The target is an actinomycete YdhG-like domain-containing protein, or possibly one domain of it: MNTSSHQIGVWLDQLPADRRAEVEALAGQVRAAVPGLDEAIKWNRLTFTAGGDWHHWVCAVAATKHGASLSLHKGALLDDPERLLTGDGQYLRTVPGARAGEHAAALADLLRQAVDRQRDMLPG

The starting design is a 65-residue minibinder: MTFEEEYEKMKKKFNGNFEERYKIMQENAEEIMKSEEGRKLWYAFMDAYMAYRLYKVSQKEGEIQ

The site spans several target strands and loops, with aromatic residues (W43, W57, Y91), histidines (H55, H73), polar side chains (N44, R45, S69) and the tail from M121 to G124. The binder meets it with three helices and a closing loop. Every structure here is modelled and every change in binding is an estimate, with no experiment behind either.

Problem: The first round changes Y to F at position 22, in the binder's helix 2. What does removing a hydroxyl do?

Solution: Predicted affinity is higher, and this becomes the running best. Y22 lies against target Q90, while F22 reaches Y91 as well. The less polar ring may sit more easily beside an aromatic neighbour.

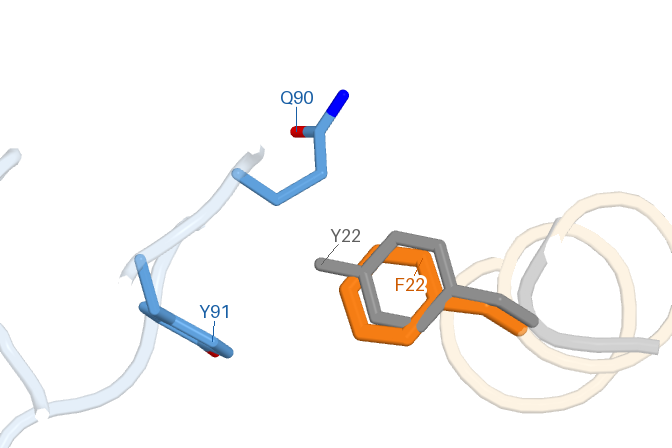
Y to F at position 22 near target Q90 and Y91, with the old side chain gray, the new one orange and target residues blue. Here and below, any dashes link polar atoms that lie close in one sampled model; some don't hold up in repeat predictions, and the text doesn't count them.

Problem: What follows from E to V at position 6, in helix 1?

Solution: The modelled interaction gets weaker, so E6 stays. The glutamate only grazes target W43, and valine makes no lasting contact. Binder F3 also loses target W43 and N44, and binder M50 loses W57. Valine is a poor helix former and may unsettle this region.

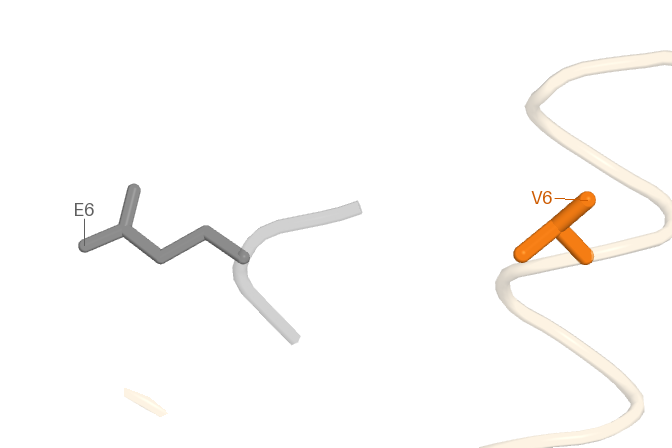
E to V at position 6, with the old binder laid onto the new pose and no target residue close enough to draw.

Problem: How does helix 3 take L to E at position 54 with E to K at position 61?

Solution: The variant is a far poorer predicted binder and is discarded. It cannot be placed reliably on the target. L54 normally nestles among target W43, R45, W57 and L92, while E61 hydrogen-bonds to target S69. Burying a charge or reversing one could each be costly, and this round cannot separate them.

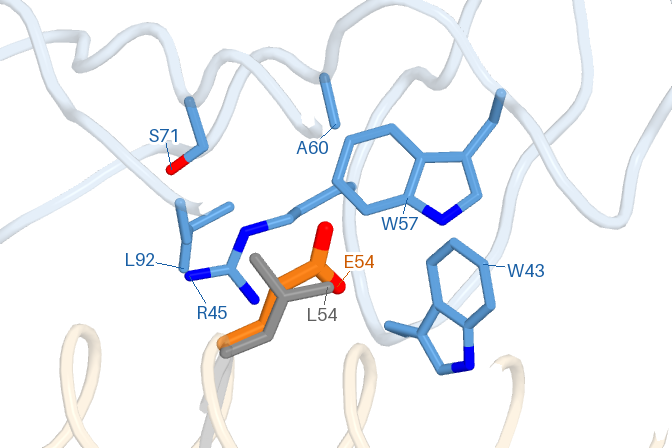
L to E at position 54, laid onto the earlier pose, with target W43, R45, W57 and L92.

Problem: Can one ring replace another, with F to H at position 3 in helix 1?

Solution: Predicted affinity is lower, and F3 remains. Phenylalanine rests on target W43 and N44, whereas histidine only brushes these and R45. Binder M50 also loses target W57. The smaller, more polar ring probably covers the tryptophan less well.

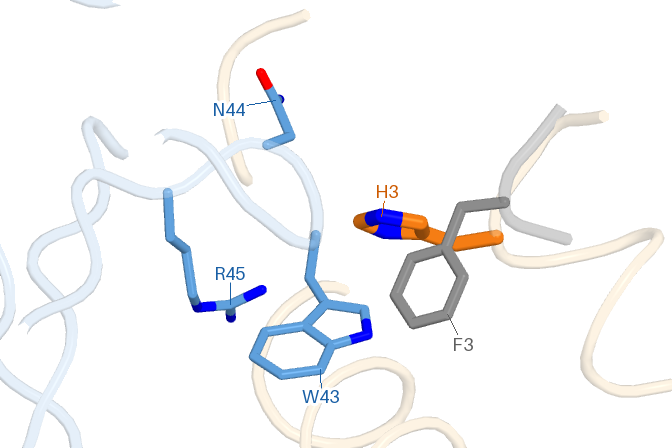
F to H at position 3, with the old binder laid onto the new pose, near target W43, N44 and R45.

Problem: What happens with D to L at position 47, in helix 3?

Solution: The modelled interaction gets much weaker, and the mutation is dropped. D47 hydrogen-bonds to target H55, which a leucine side chain cannot do. No dependable binding arrangement emerges, suggesting that this polar pairing helps position the helix.

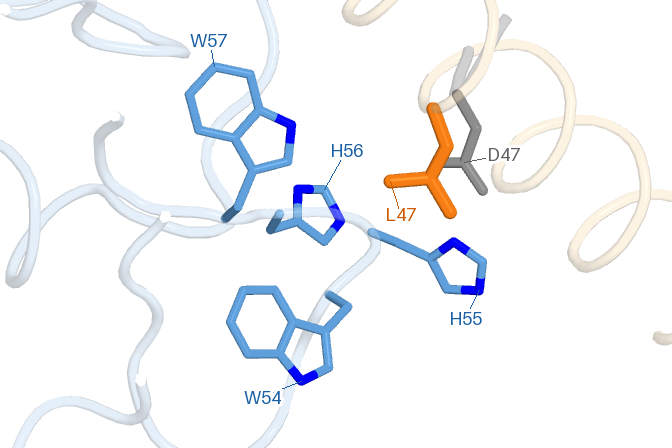
D to L at position 47, laid onto the earlier pose, with target W54, H55, H56 and W57.

Problem: What comes of Q to D at position 26, L to Y at position 54 and I to V at position 64 together?

Solution: Predicted affinity is far lower, and none is kept. The variant's placement is uncertain, leaving only the old contacts as clues. Shortening Q26 may break its hydrogen bond to the backbone of target L122, tyrosine may crowd the pocket around binder L54, and valine offers target P16 and R19 less surface. Any could contribute.

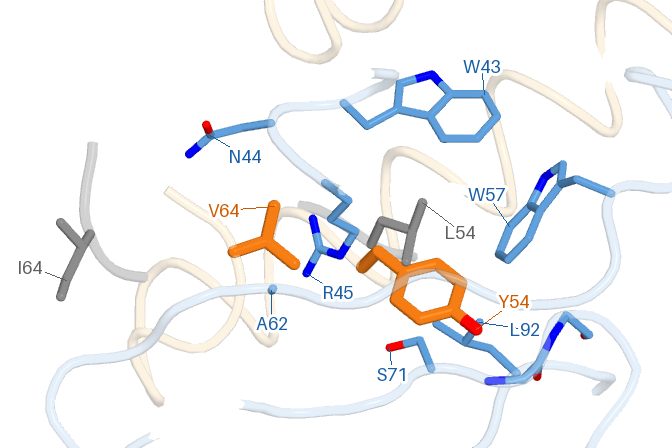
L to Y at position 54 and I to V at position 64, laid onto the earlier pose, with target W43, N44, R45, W57 and L92.

Problem: How does the binder respond to E to Q at position 6 with Q to M at position 26?

Solution: It is a better predicted binder, and both mutations enter the running best. Q6 still just skims target W43. M26 trades the hydrogen bond to target L122 for light contact with Y91, M121 and L122. Binder W42 loses target M121, and binder Y43 loses H56. These contacts do not explain the gain, and neither mutation can take sole credit.

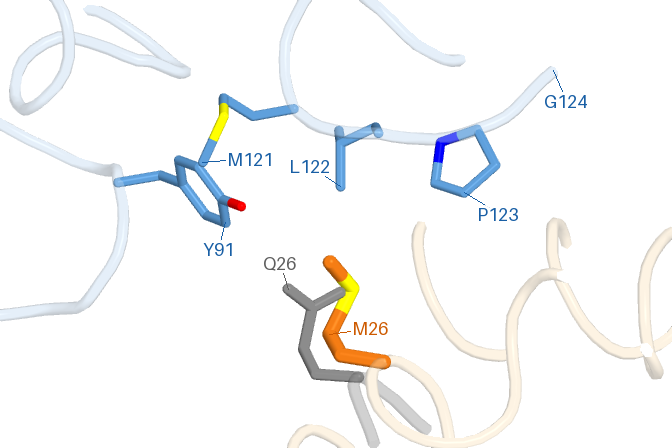
Q to M at position 26, with target Y91 and M121 through G124.

Problem: Does I to L at position 64, in the closing loop, matter?

Solution: Predicted affinity is essentially unchanged, so I64 stays. Both isomers lie against target P16, R19, A63, T64 and K65, and both hydrogen-bond through their backbone to N44 and A63. The site appears to accept either branching pattern.

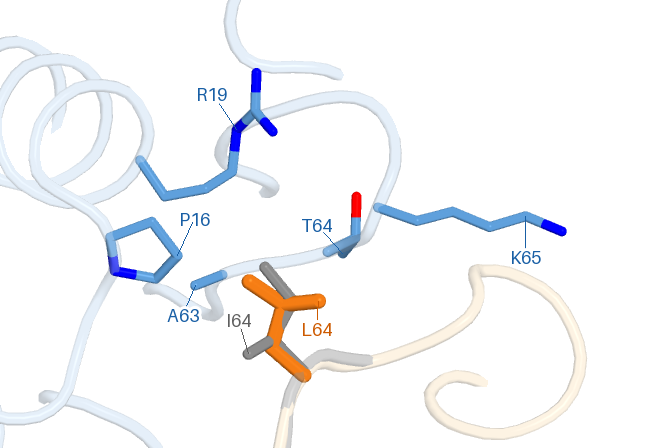
I to L at position 64, with target P16, R19, A63, T64 and K65.

Problem: What about M to V at position 33, in helix 2, with W to Y at position 42, in helix 3?

Solution: The modelled interaction gets weaker, and the pair is set aside. Both original residues touch target P123, and W42 hydrogen-bonds to its backbone. V33 has no stable contact, and Y42 only skirts target M121 and L122. The smaller side chains seem to release the tail, despite new contacts elsewhere with target H56 and L92.

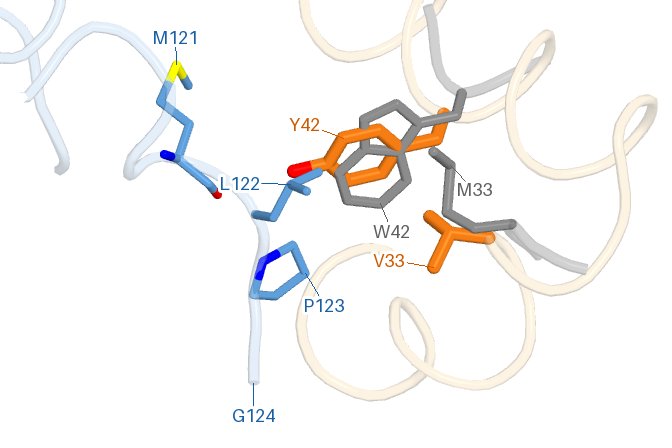
W to Y at position 42 and M to V at position 33, with target M121 through G124.

Problem: What is the effect of M to F at position 50, in helix 3?

Solution: The modelled interaction holds about level, and M50 stays. Phenylalanine keeps target H73 but exchanges W57 and L92 for Y91, while binder R53 picks up L92. The gains and losses may simply cancel.

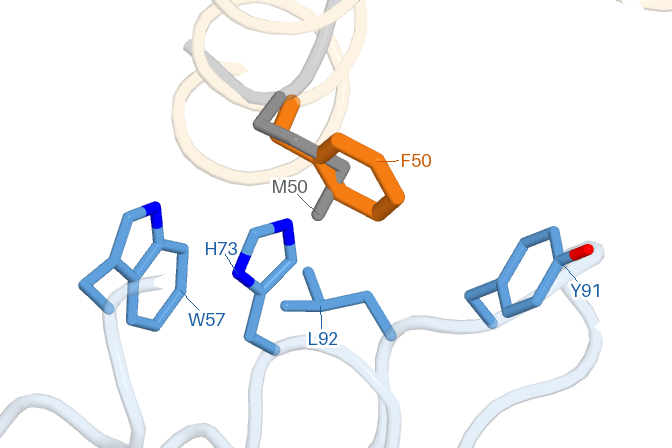
M to F at position 50, with target W57, H73, Y91 and L92.

Problem: How does M to Y at position 46, in the same helix, fare?

Solution: It makes a poorer predicted binder and is not kept. M46 hardly reaches target L122, whereas tyrosine meets H56, H73 and M121 and hydrogen-bonds to H73. Binder F3 loses target N44, but other contacts form, so the contacts give no clear explanation. A new hydrogen bond need not pay off.

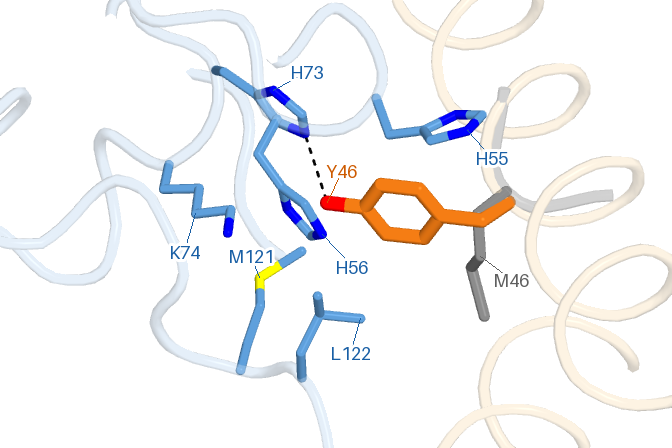
M to Y at position 46, with target H56, H73, M121 and L122.

Problem: With Q6 and M26 now present, what does D to L at position 47 do?

Solution: Predicted affinity is again far lower, and D47 stays. Leucine removes the side chain that bonds to target H55, and the model finds no trustworthy fit. The repetition supports a need for polarity here.

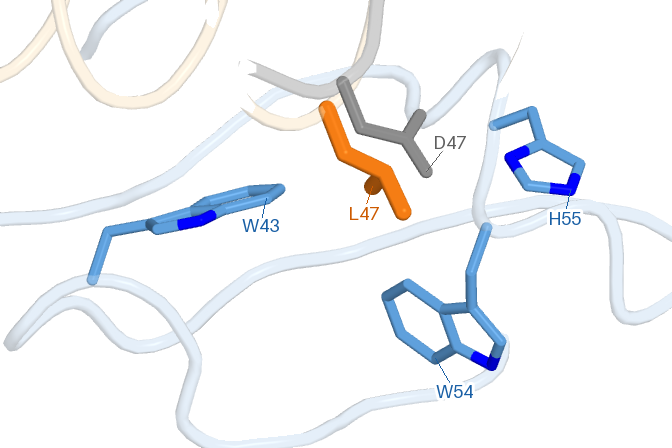
D to L at position 47, laid onto the earlier pose, with target W43, W54 and H55.

Problem: What results from Y to K at position 43 with E to A at position 61, both in helix 3?

Solution: The modelled interaction gets far weaker, so both are rejected. Binder K43 retains target H55 but loses G124. A61 still touches target T64 but cannot hydrogen-bond to S69, and binder E63 moves from target N44 to A62. Lost polar contacts may matter, though the mutations share the blame.

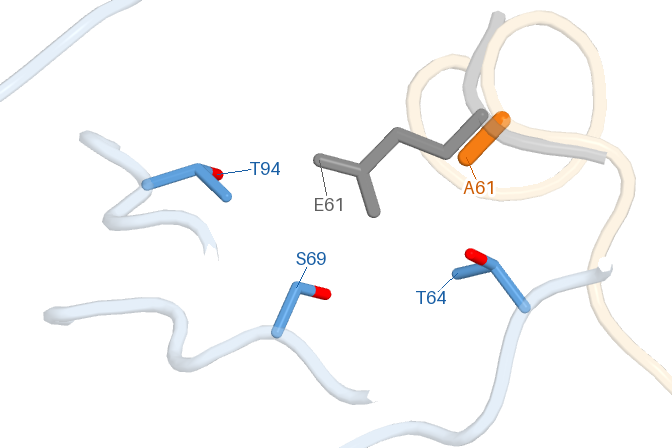
E to A at position 61, with target T64, S69 and T94.

Problem: How do F to L at position 22 and M to Q at position 46 act together?

Solution: They give a much poorer predicted binder, and the running best stands. No convincing complex is modelled. Leucine removes the ring lying against target Q90 and Y91, while glutamine puts a polar group near target L122. Either could be responsible.

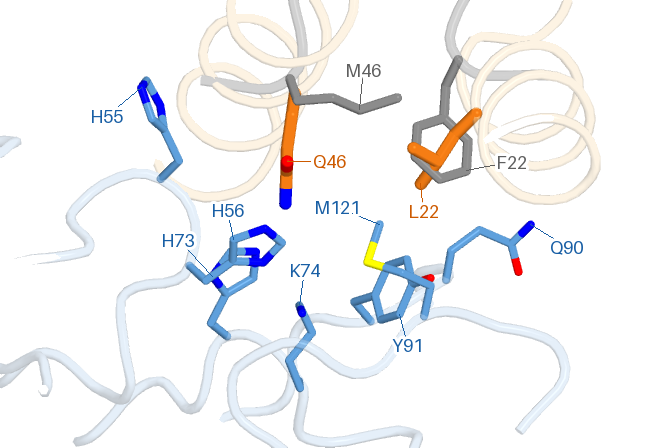
F to L at position 22 and M to Q at position 46, with target H55, H73, Q90 and Y91.

Problem: What does a branched side chain do, with M to I at position 50?

Solution: Predicted affinity is about the same, and M50 remains. Isoleucine touches target W57, H73 and L92 just as methionine does, though binder E63 loses its hydrogen bond to target N44. This spot seems to tolerate several hydrophobic shapes.

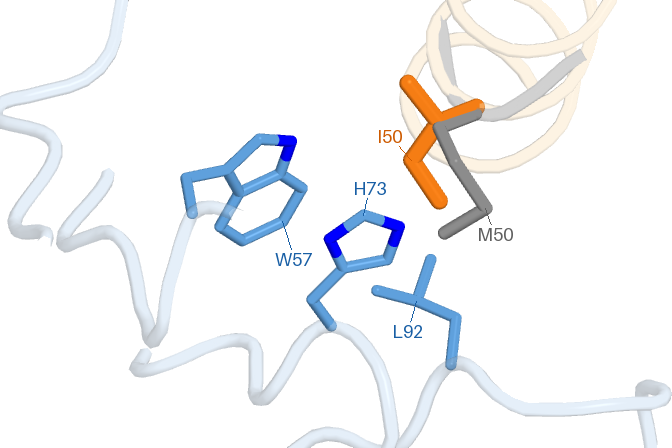
M to I at position 50, with target W57, H73 and L92.

Problem: What if M to F at position 50, E to V at position 63 and I to L at position 64 are combined?

Solution: The modelled interaction gets stronger, and all three join the running best. F50 now touches target W43, H55, W57, H73 and L122. In the loop, V63 rests against target A62, giving up a hydrogen bond to N44 and a salt bridge with R45, while L64 preserves isoleucine's contacts. F50 and L64 were each neutral alone, which points to V63 or to the combination, but V63 is never tested separately.

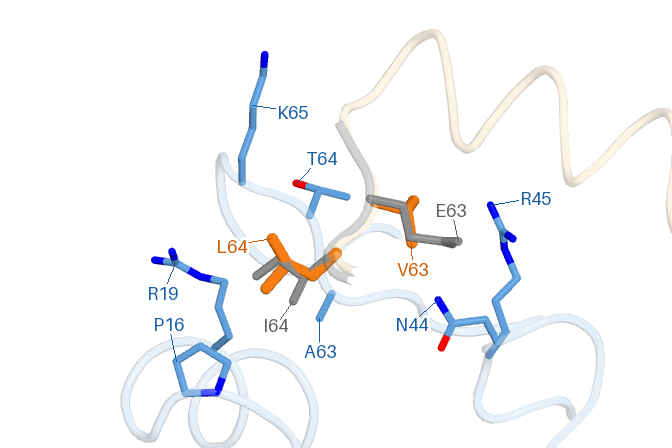
I to L at position 64 and E to V at position 63, with target P16, R19, N44, R45 and A63.

Problem: What happens with E to L at position 61 on its own?

Solution: Predicted affinity is much lower, so E61 stays. The hydrogen bond to target S69 disappears, leucine finds no consistent partner, and the binder shifts on the target. Glutamate probably helps fix the binder's position, which also fits the rounds containing lysine or alanine here.

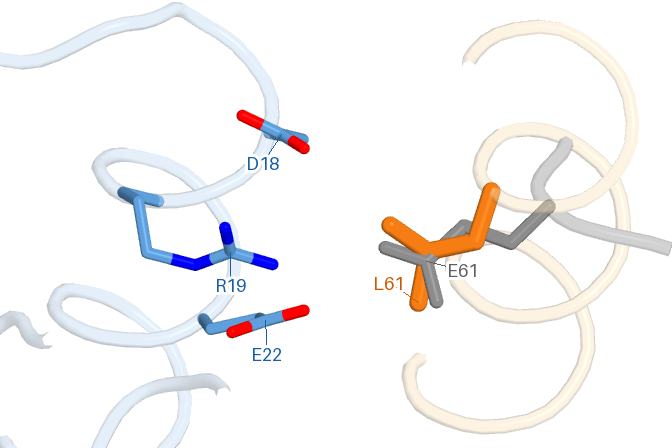
E to L at position 61, with the old binder laid onto the new pose, near target D18, R19 and E22.

Problem: How does M to Y at position 46 fare alongside R to E at position 53, also in helix 3?

Solution: The variant is a poorer predicted binder and is not adopted. Y46 exchanges target H55 and L122 for hydrogen bonds to H56 and H73, and E53 leans more closely on target L92. Binder F3 again loses target N44, and binder L54 loses its backbone hydrogen bond to R45. The bulky tyrosine may displace useful contacts, though E53 could contribute too.

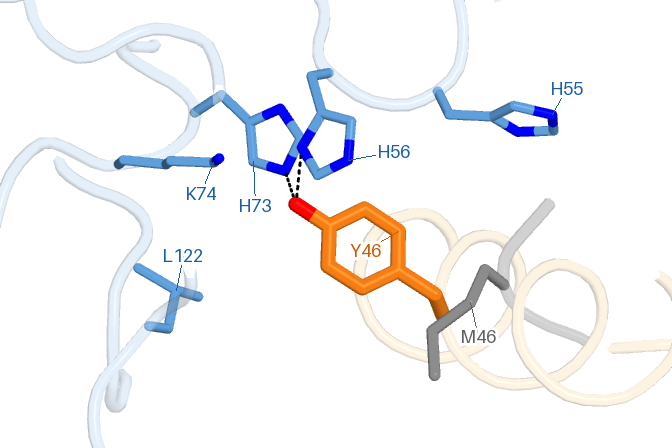
M to Y at position 46, with target H55, H56, H73 and L122.

The best design overall carries Q6, F22, M26, F50, V63 and L64. It is a far better predicted binder than the start, with a confidently modelled interface: MTFEEQYEKMKKKFNGNFEERFKIMMENAEEIMKSEEGRKLWYAFMDAYFAYRLYKVSQKEGVLQ

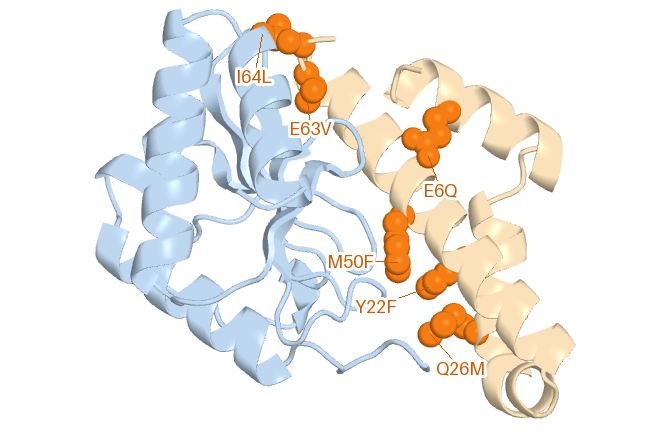
The whole final complex, with the target pale blue, the binder pale orange and the side chains that differ from the start as orange spheres.

The predictions favor a hydrophobic centre on helix 3: binder L54 among target W43, R45, W57 and L92, with phenylalanine, methionine or isoleucine at position 50. They favor phenylalanine at position 3 against target W43 and at position 22 against Y91. Binder M26, W42, Y43 and M46 hold the target's tail, while leucine or isoleucine at position 64 sits by target P16 and R19 as the loop backbone bonds to the target.

Among polar residues, the predictions favor keeping binder E61 for target S69, and binder D47, which bonds to target H55 in the earlier designs. They argue against leucine at either position, histidine at 3, valine at 6 and tyrosine at 46. Charge or extra bulk at 54 and smaller residues at 22, 33 and 42 also look unfavorable, although that evidence comes only from combined mutations.